The target is the protein-export protein SecB from Albidiferax ferrireducens.

Target sequence: MTDQQAPVFQIQRVYLKEASLEQPNSPAILLEQESPTVDIQLGVNAAPVAEGVFEVTVTATVQTKIKDKTVFLVEATQAGIFEIRNLPQEQMNQIMGIACPQIVYPYLRGNVADLVQRGGFPPVHLSEINFQAMFEQQQQQQAGAGADAPQLVTQ

Starting minibinder: SSSLLSLPERPPIEKDDNGKVKRLAAPFTALLGDKELEAYLYLERLDDGSIESEVEFRPSEGVTEEEFEEIKSHFEVFANILIKLLRQ

All structures here are predicted, and every verdict on binding is computed from them rather than measured.

## Mutant 1: A25L

A25L, in the binder's second strand, comes out far behind the starting design in the prediction. The alanine only grazes target A6, and with leucine the binder cannot be placed reliably. There may be too little room for a larger side chain. The starting design remains the parent.

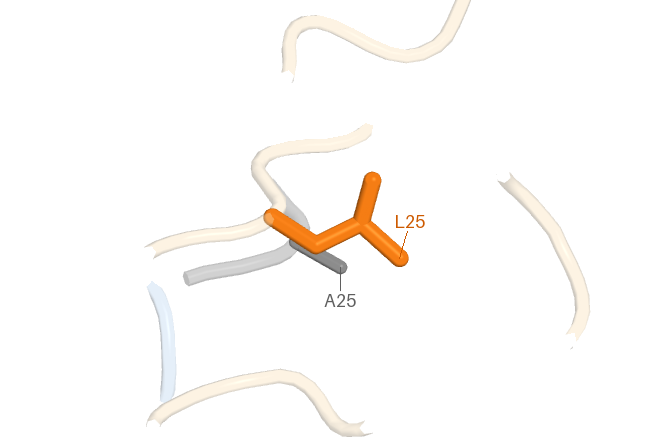
A25L, with no target residue near enough to draw; close-ups show old side chains in gray, new ones in orange and target residues in blue. Each close-up shows one of several predicted models, with close polar atoms joined by dashes; only those that persist from model to model count as bonds in the text.

## Mutant 2: P27K/A30E

P27K/A30E, in the same strand, is predicted to stabilize the complex greatly and becomes the parent. Binder K27 keeps proline's backbone hydrogen bond to target F9 and adds one to P7. Binder E30 rests against target I11, where alanine had no steady contact.

The pose also shifts: binder T29 trades packing on target I11 for a backbone hydrogen bond, and binder F28 now reaches I11. Proline lacks a backbone NH, so replacing it plausibly improves strand pairing, but neither substitution is tested alone.

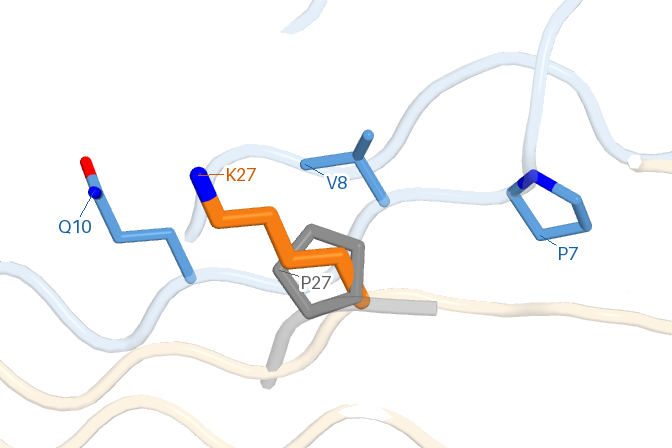
P27K beside target P7, V8 and Q10.

## Mutant 3: I81V

I81V, in the binder's second helix, comes out level with the parent in the prediction and is not kept. Isoleucine touches target Q94, I95 and A99, while the shorter valine reaches only I95. Some of this packing appears dispensable.

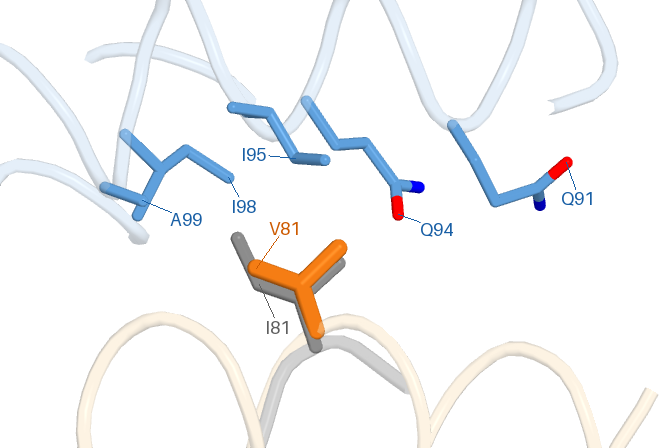
I81V with target Q91, Q94, I95, I98 and A99.

## Mutant 4: F28I/L31R

The second-strand pair F28I/L31R falls far behind in the prediction and is dropped. Binder I28 still touches target F9 but loses the ring's contact with I11. Binder R31 keeps the backbone bond to target I11 and the contact with Q10, but loses Q12. Thinner packing along the target strand may be the cost, though either substitution could be responsible.

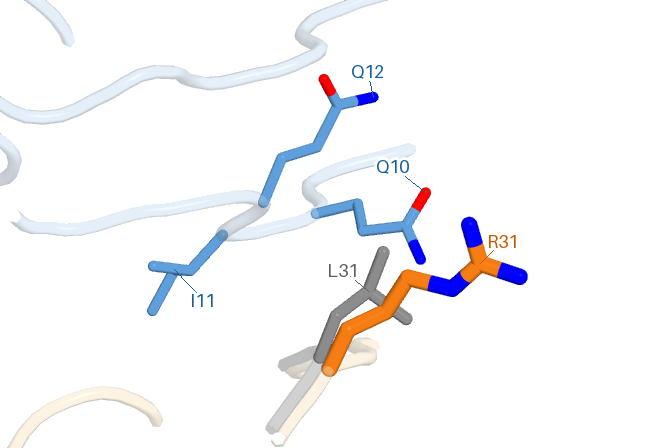
L31R beside target Q10, I11 and Q12.

## Mutant 5: E30F

E30F is predicted to destabilize the complex severely, so glutamate stays. In the parent, this strand residue lies against target I11. Phenylalanine might seem a natural partner for isoleucine, yet the mutant has no dependable docking arrangement, leaving no new contacts to explain the loss.

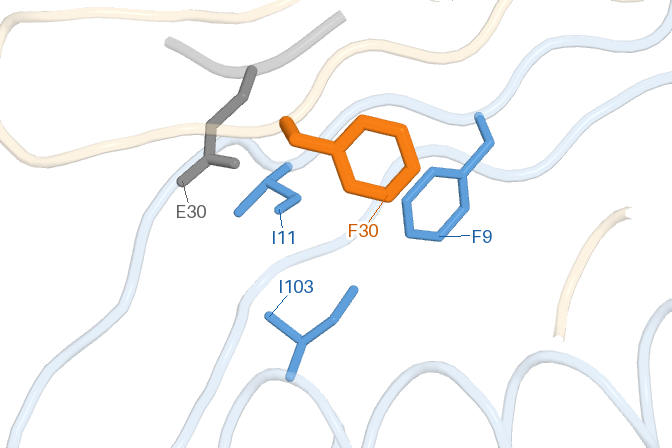
E30F with target F9, I11 and I103.

## Mutant 6: K27M/T29W

With K27M/T29W, the binder comes out far behind in the prediction, and the parent stands. Binder K27 and T29 hydrogen-bond to the target's backbone at P7, F9 and I11, whereas the mutant's placement is uncertain. A bulky tryptophan could disturb that pairing, but its effect cannot be separated from methionine's.

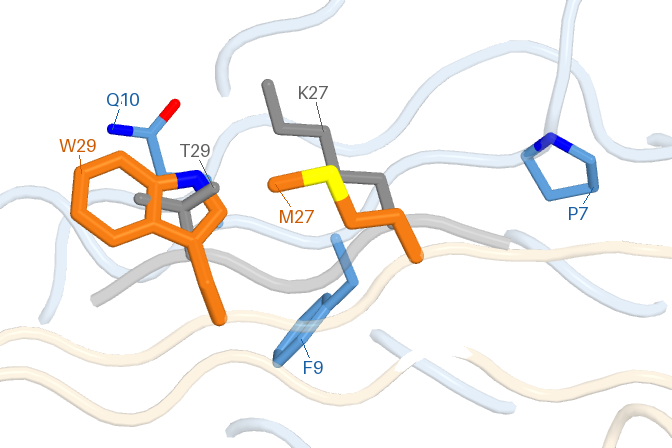
K27M/T29W near target P7, F9 and Q10.

## Mutant 7: E30Y

A large destabilization is predicted for E30Y, which is discarded. Tyrosine keeps the contact with target I11 and hydrogen-bonds to target Y107. However, binder E70 loses its own bond to Y107, and binder H74 comes off I11. Together with E30F, this suggests that an aromatic ring here competes for space the binder's helix uses.

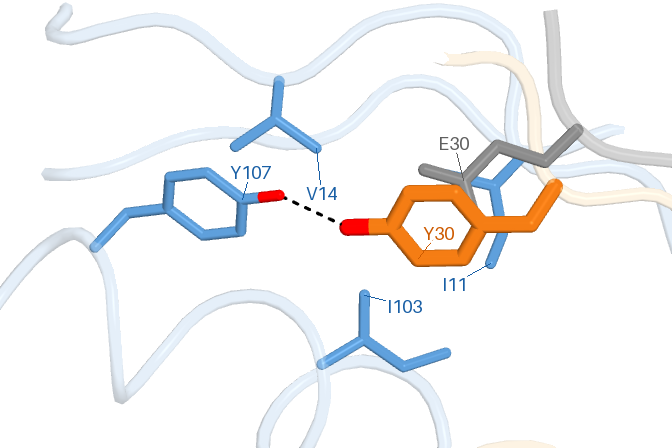
E30Y among target I11, V14, I103 and Y107.

## Mutant 8: A26S/E70A

A26S/E70A comes out behind the parent in the prediction and is not carried forward. On the binder's strand, serine touches target P7 just as alanine does. On its helix, A70 cannot make glutamate's hydrogen bond to target Y107. That lost bond is the likelier cause, although a more polar residue against proline could also contribute.

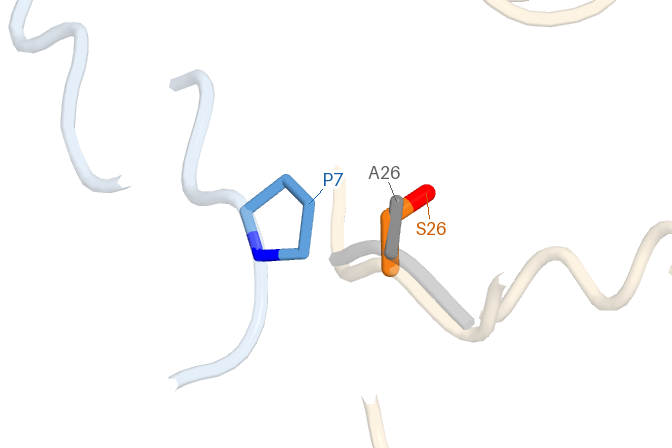
A26S next to target P7.

## Mutant 9: T29H

T29H is predicted to destabilize the complex strongly, so threonine remains. Histidine preserves the backbone bonds to target F9 and I11, still lies against Q10, and even adds a hydrogen bond to it. These contacts do not explain the loss. Threonine's preference for strand geometry may matter, which would also fit the mutant carrying T29W.

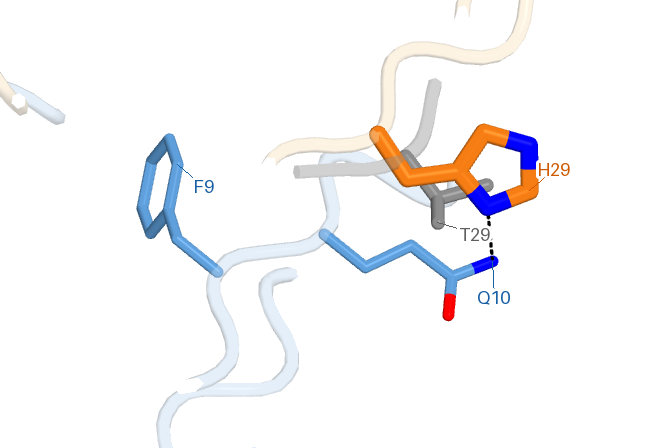
T29H beside target F9 and Q10.

## Mutant 10: K27I/E30L

The prediction puts K27I/E30L far behind, leaving the parent unchanged. Binder K27 pairs with target P7 and F9, and binder E30 touches target I11, but their hydrophobic replacements yield no trustworthy complex. Extra hydrophobicity on this side of the strand seems unhelpful, though the individual effects are unresolved.

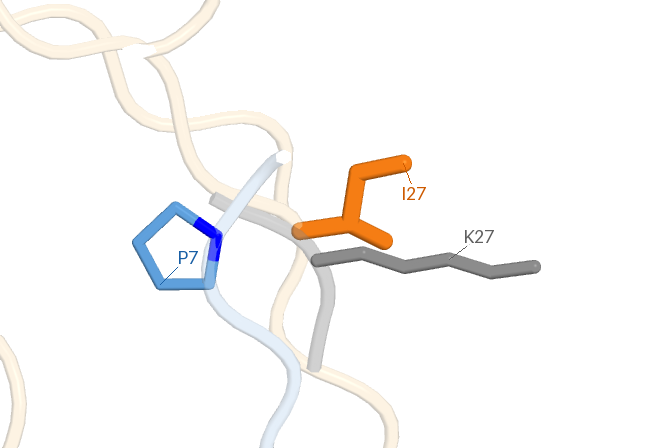
K27I near target P7.

## Mutant 11: K15R

K15R, in the binder's first strand, comes out ahead in the prediction and joins P27K/A30E in the parent. Lysine has no consistent partner, whereas arginine lies against target D3 and forms a salt bridge with it. Binder I13 also gains a backbone hydrogen bond to D3. Since the charge is unchanged, the benefit probably comes from arginine's reach and its broad guanidinium group, which suits a carboxylate.

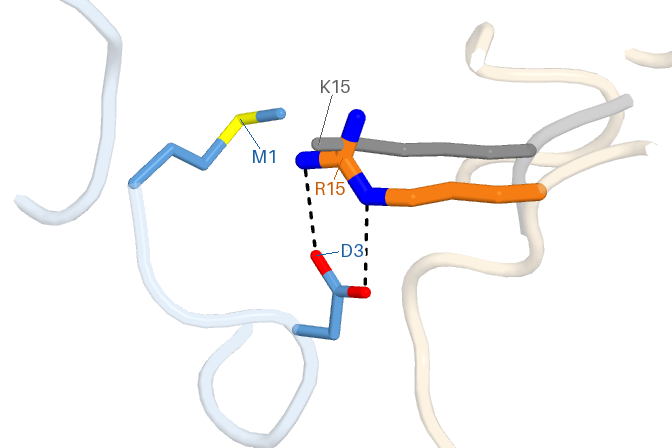
K15R with target M1 and D3.

## Mutant 12: L7F

L7F leaves predicted stability essentially unchanged and is not adopted. Neither side chain at this binder loop position holds a contact with the target, so the ring apparently has little to contribute.

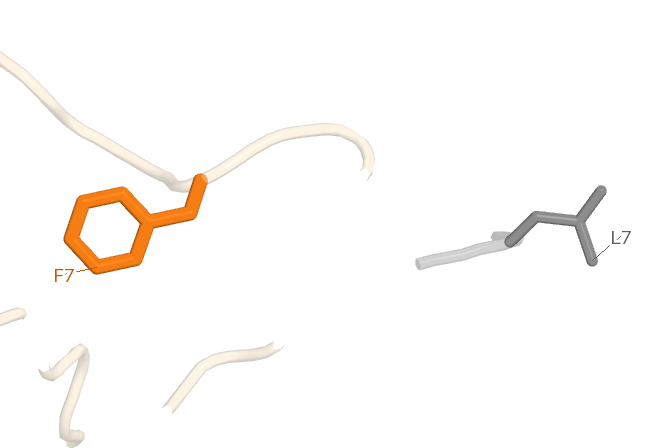
L7F, with the old binder overlaid on the new pose and no target residue near enough to draw.

## Mutant 13: L85W

L85W, near the end of the binder's second helix, is predicted to stabilize the complex and is carried into the parent. Leucine touches only target Q91, while tryptophan also covers L87 and P88 in the adjoining target loop. Binder I81 gains contact with target I98, although binder I13 loses target M1. The broad indole ring likely reaches a nonpolar patch that leucine cannot.

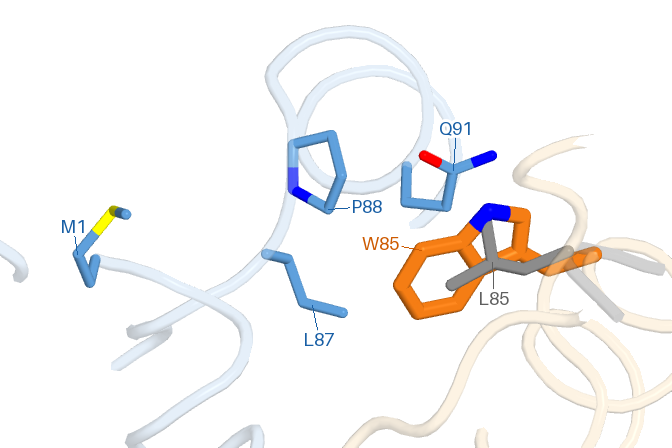
L85W with target M1, L87, P88 and Q91.

## Mutant 14: A79K

A79K roughly ties with the parent in the prediction and is left out. Although it sits in the binder's second helix, neither alanine nor lysine steadily engages the target, so the added charge seems to find no partner there.

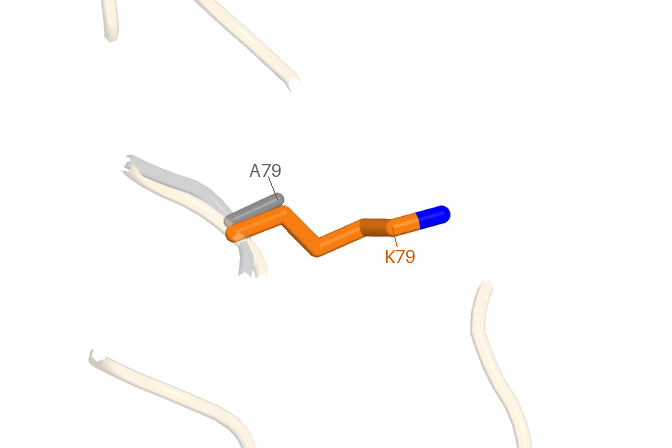
A79K, with no target residue within drawing range.

## Mutant 15: L7F

L7F, now made on the parent carrying W85, again comes out about even in the prediction and is not kept. This time phenylalanine touches target A6, which leucine does not. A small contact from a binder loop appears to add little.

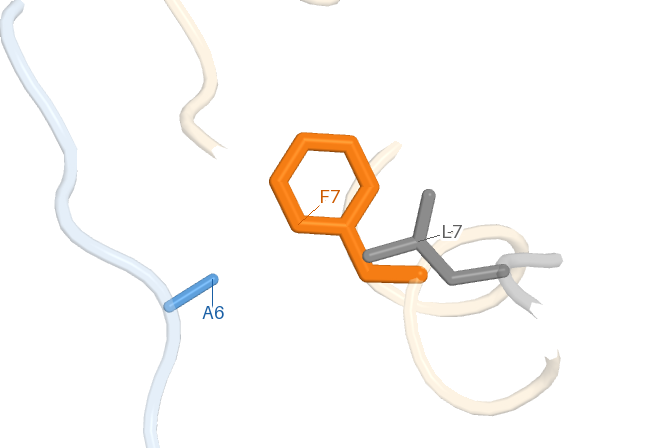
L7F beside target A6.

## Mutant 16: W85H

W85H is predicted to destabilize the complex sharply, so tryptophan stays. Histidine remains against target Q91 and hydrogen-bonds to it, but gives up L87 and P88. Binder I81 also loses target I98, and binder I13 loses its backbone bond to target D3 and its contact with P7. As the comparison with leucine suggests, covering the target loop seems to matter more than engaging Q91 alone.

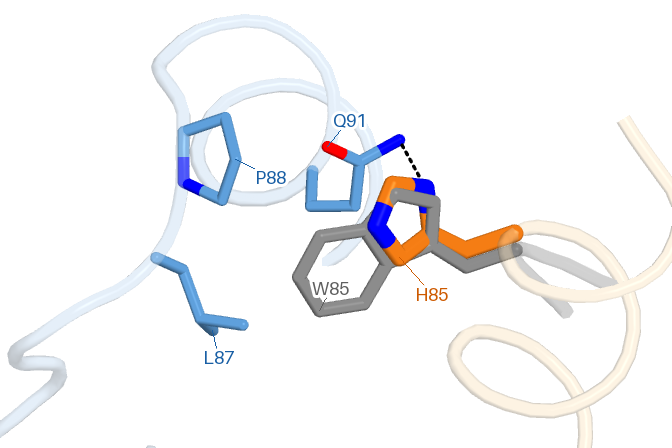
W85H with target L87, P88 and Q91.

## Mutant 17: I13N/E70Y

I13N/E70Y lands far behind in the prediction and is rejected. In the binder's first strand, N13 still touches target D3 but loses the backbone bond to it and the packing on P7. Neighboring binder P12 comes away from target Q4, Q5 and A6. In the helix, binder Y70 rests on target P106 instead of bonding to Y107. Either disturbed region could account for the result.

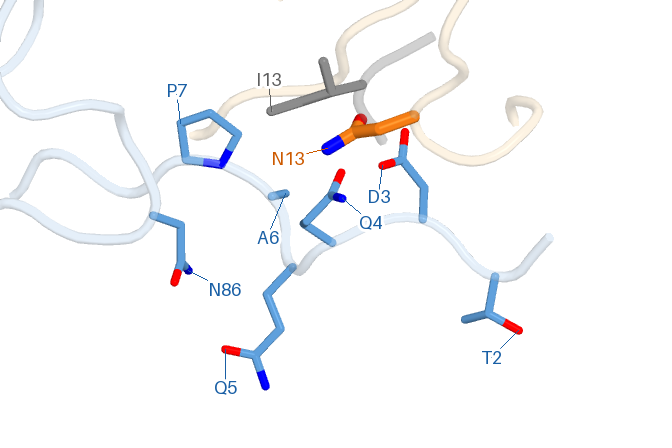
I13N with target T2 through P7 and N86.

## Mutant 18: E66D

E66D makes no appreciable difference in the prediction, and the parent is retained. The substitution shortens a side chain in the binder's second helix while keeping its charge, and neither version has a lasting target contact.

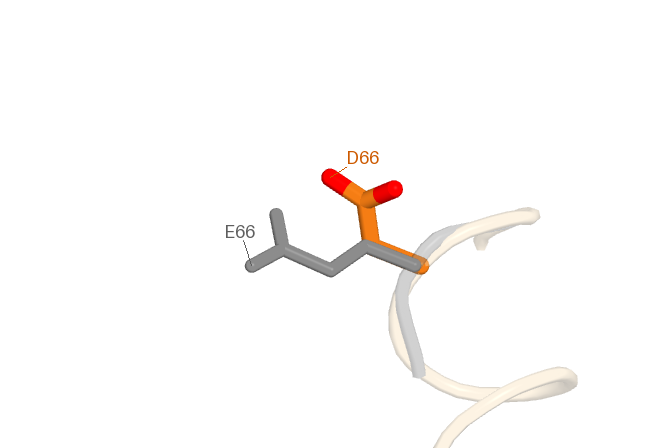
E66D, with no target residue close enough to show.

## What the predictions favor

The best design is K15R/P27K/A30E/L85W, which comes out far ahead of the start in the prediction and has a confidently modelled interface.

Final sequence: SSSLLSLPERPPIERDDNGKVKRLAAKFTELLGDKELEAYLYLERLDDGSIESEVEFRPSEGVTEEEFEEIKSHFEVFANILIKWLRQ

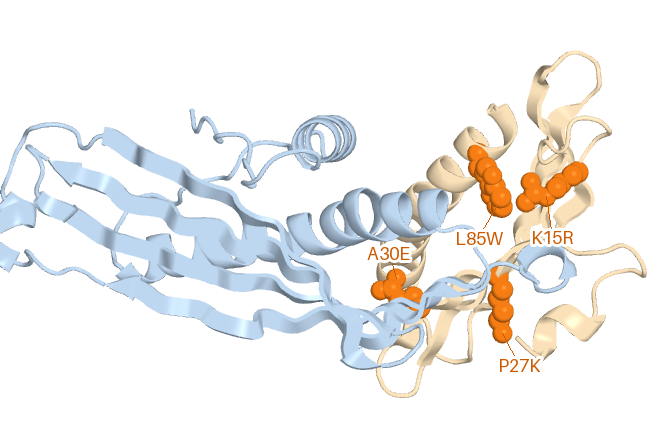
The final complex, with the target pale blue, the binder pale orange and the substituted side chains as orange spheres.

The predictions favor a binder strand, positions 27 to 31, whose backbone pairs with target P7, F9 and I11. The preferred version combines lysine rather than proline at 27 with glutamate at 30. It keeps aromatic F28 against target F9 and I11, compact T29 against target Q10, and L31 against target Q10 and Q12.

Alongside it, the binder's helix supplies nonpolar V77, F78 and I81 to the surface around target I95, I98 and A99, while binder E70 hydrogen-bonds to target Y107. The clearest individual gains come from arginine at binder position 15, paired with target D3, and tryptophan at 85, covering target L87 and P88.

The predictions disfavor leucine at binder position 25, histidine at 29 or 85, and aromatic rings at 30. Paired substitutions also argue, less directly, for keeping binder I13, F28, L31 and E70. Avoid judging a substitution by a new hydrogen bond alone: E30Y, T29H and W85H each add one, and all are predicted to destabilize the complex substantially.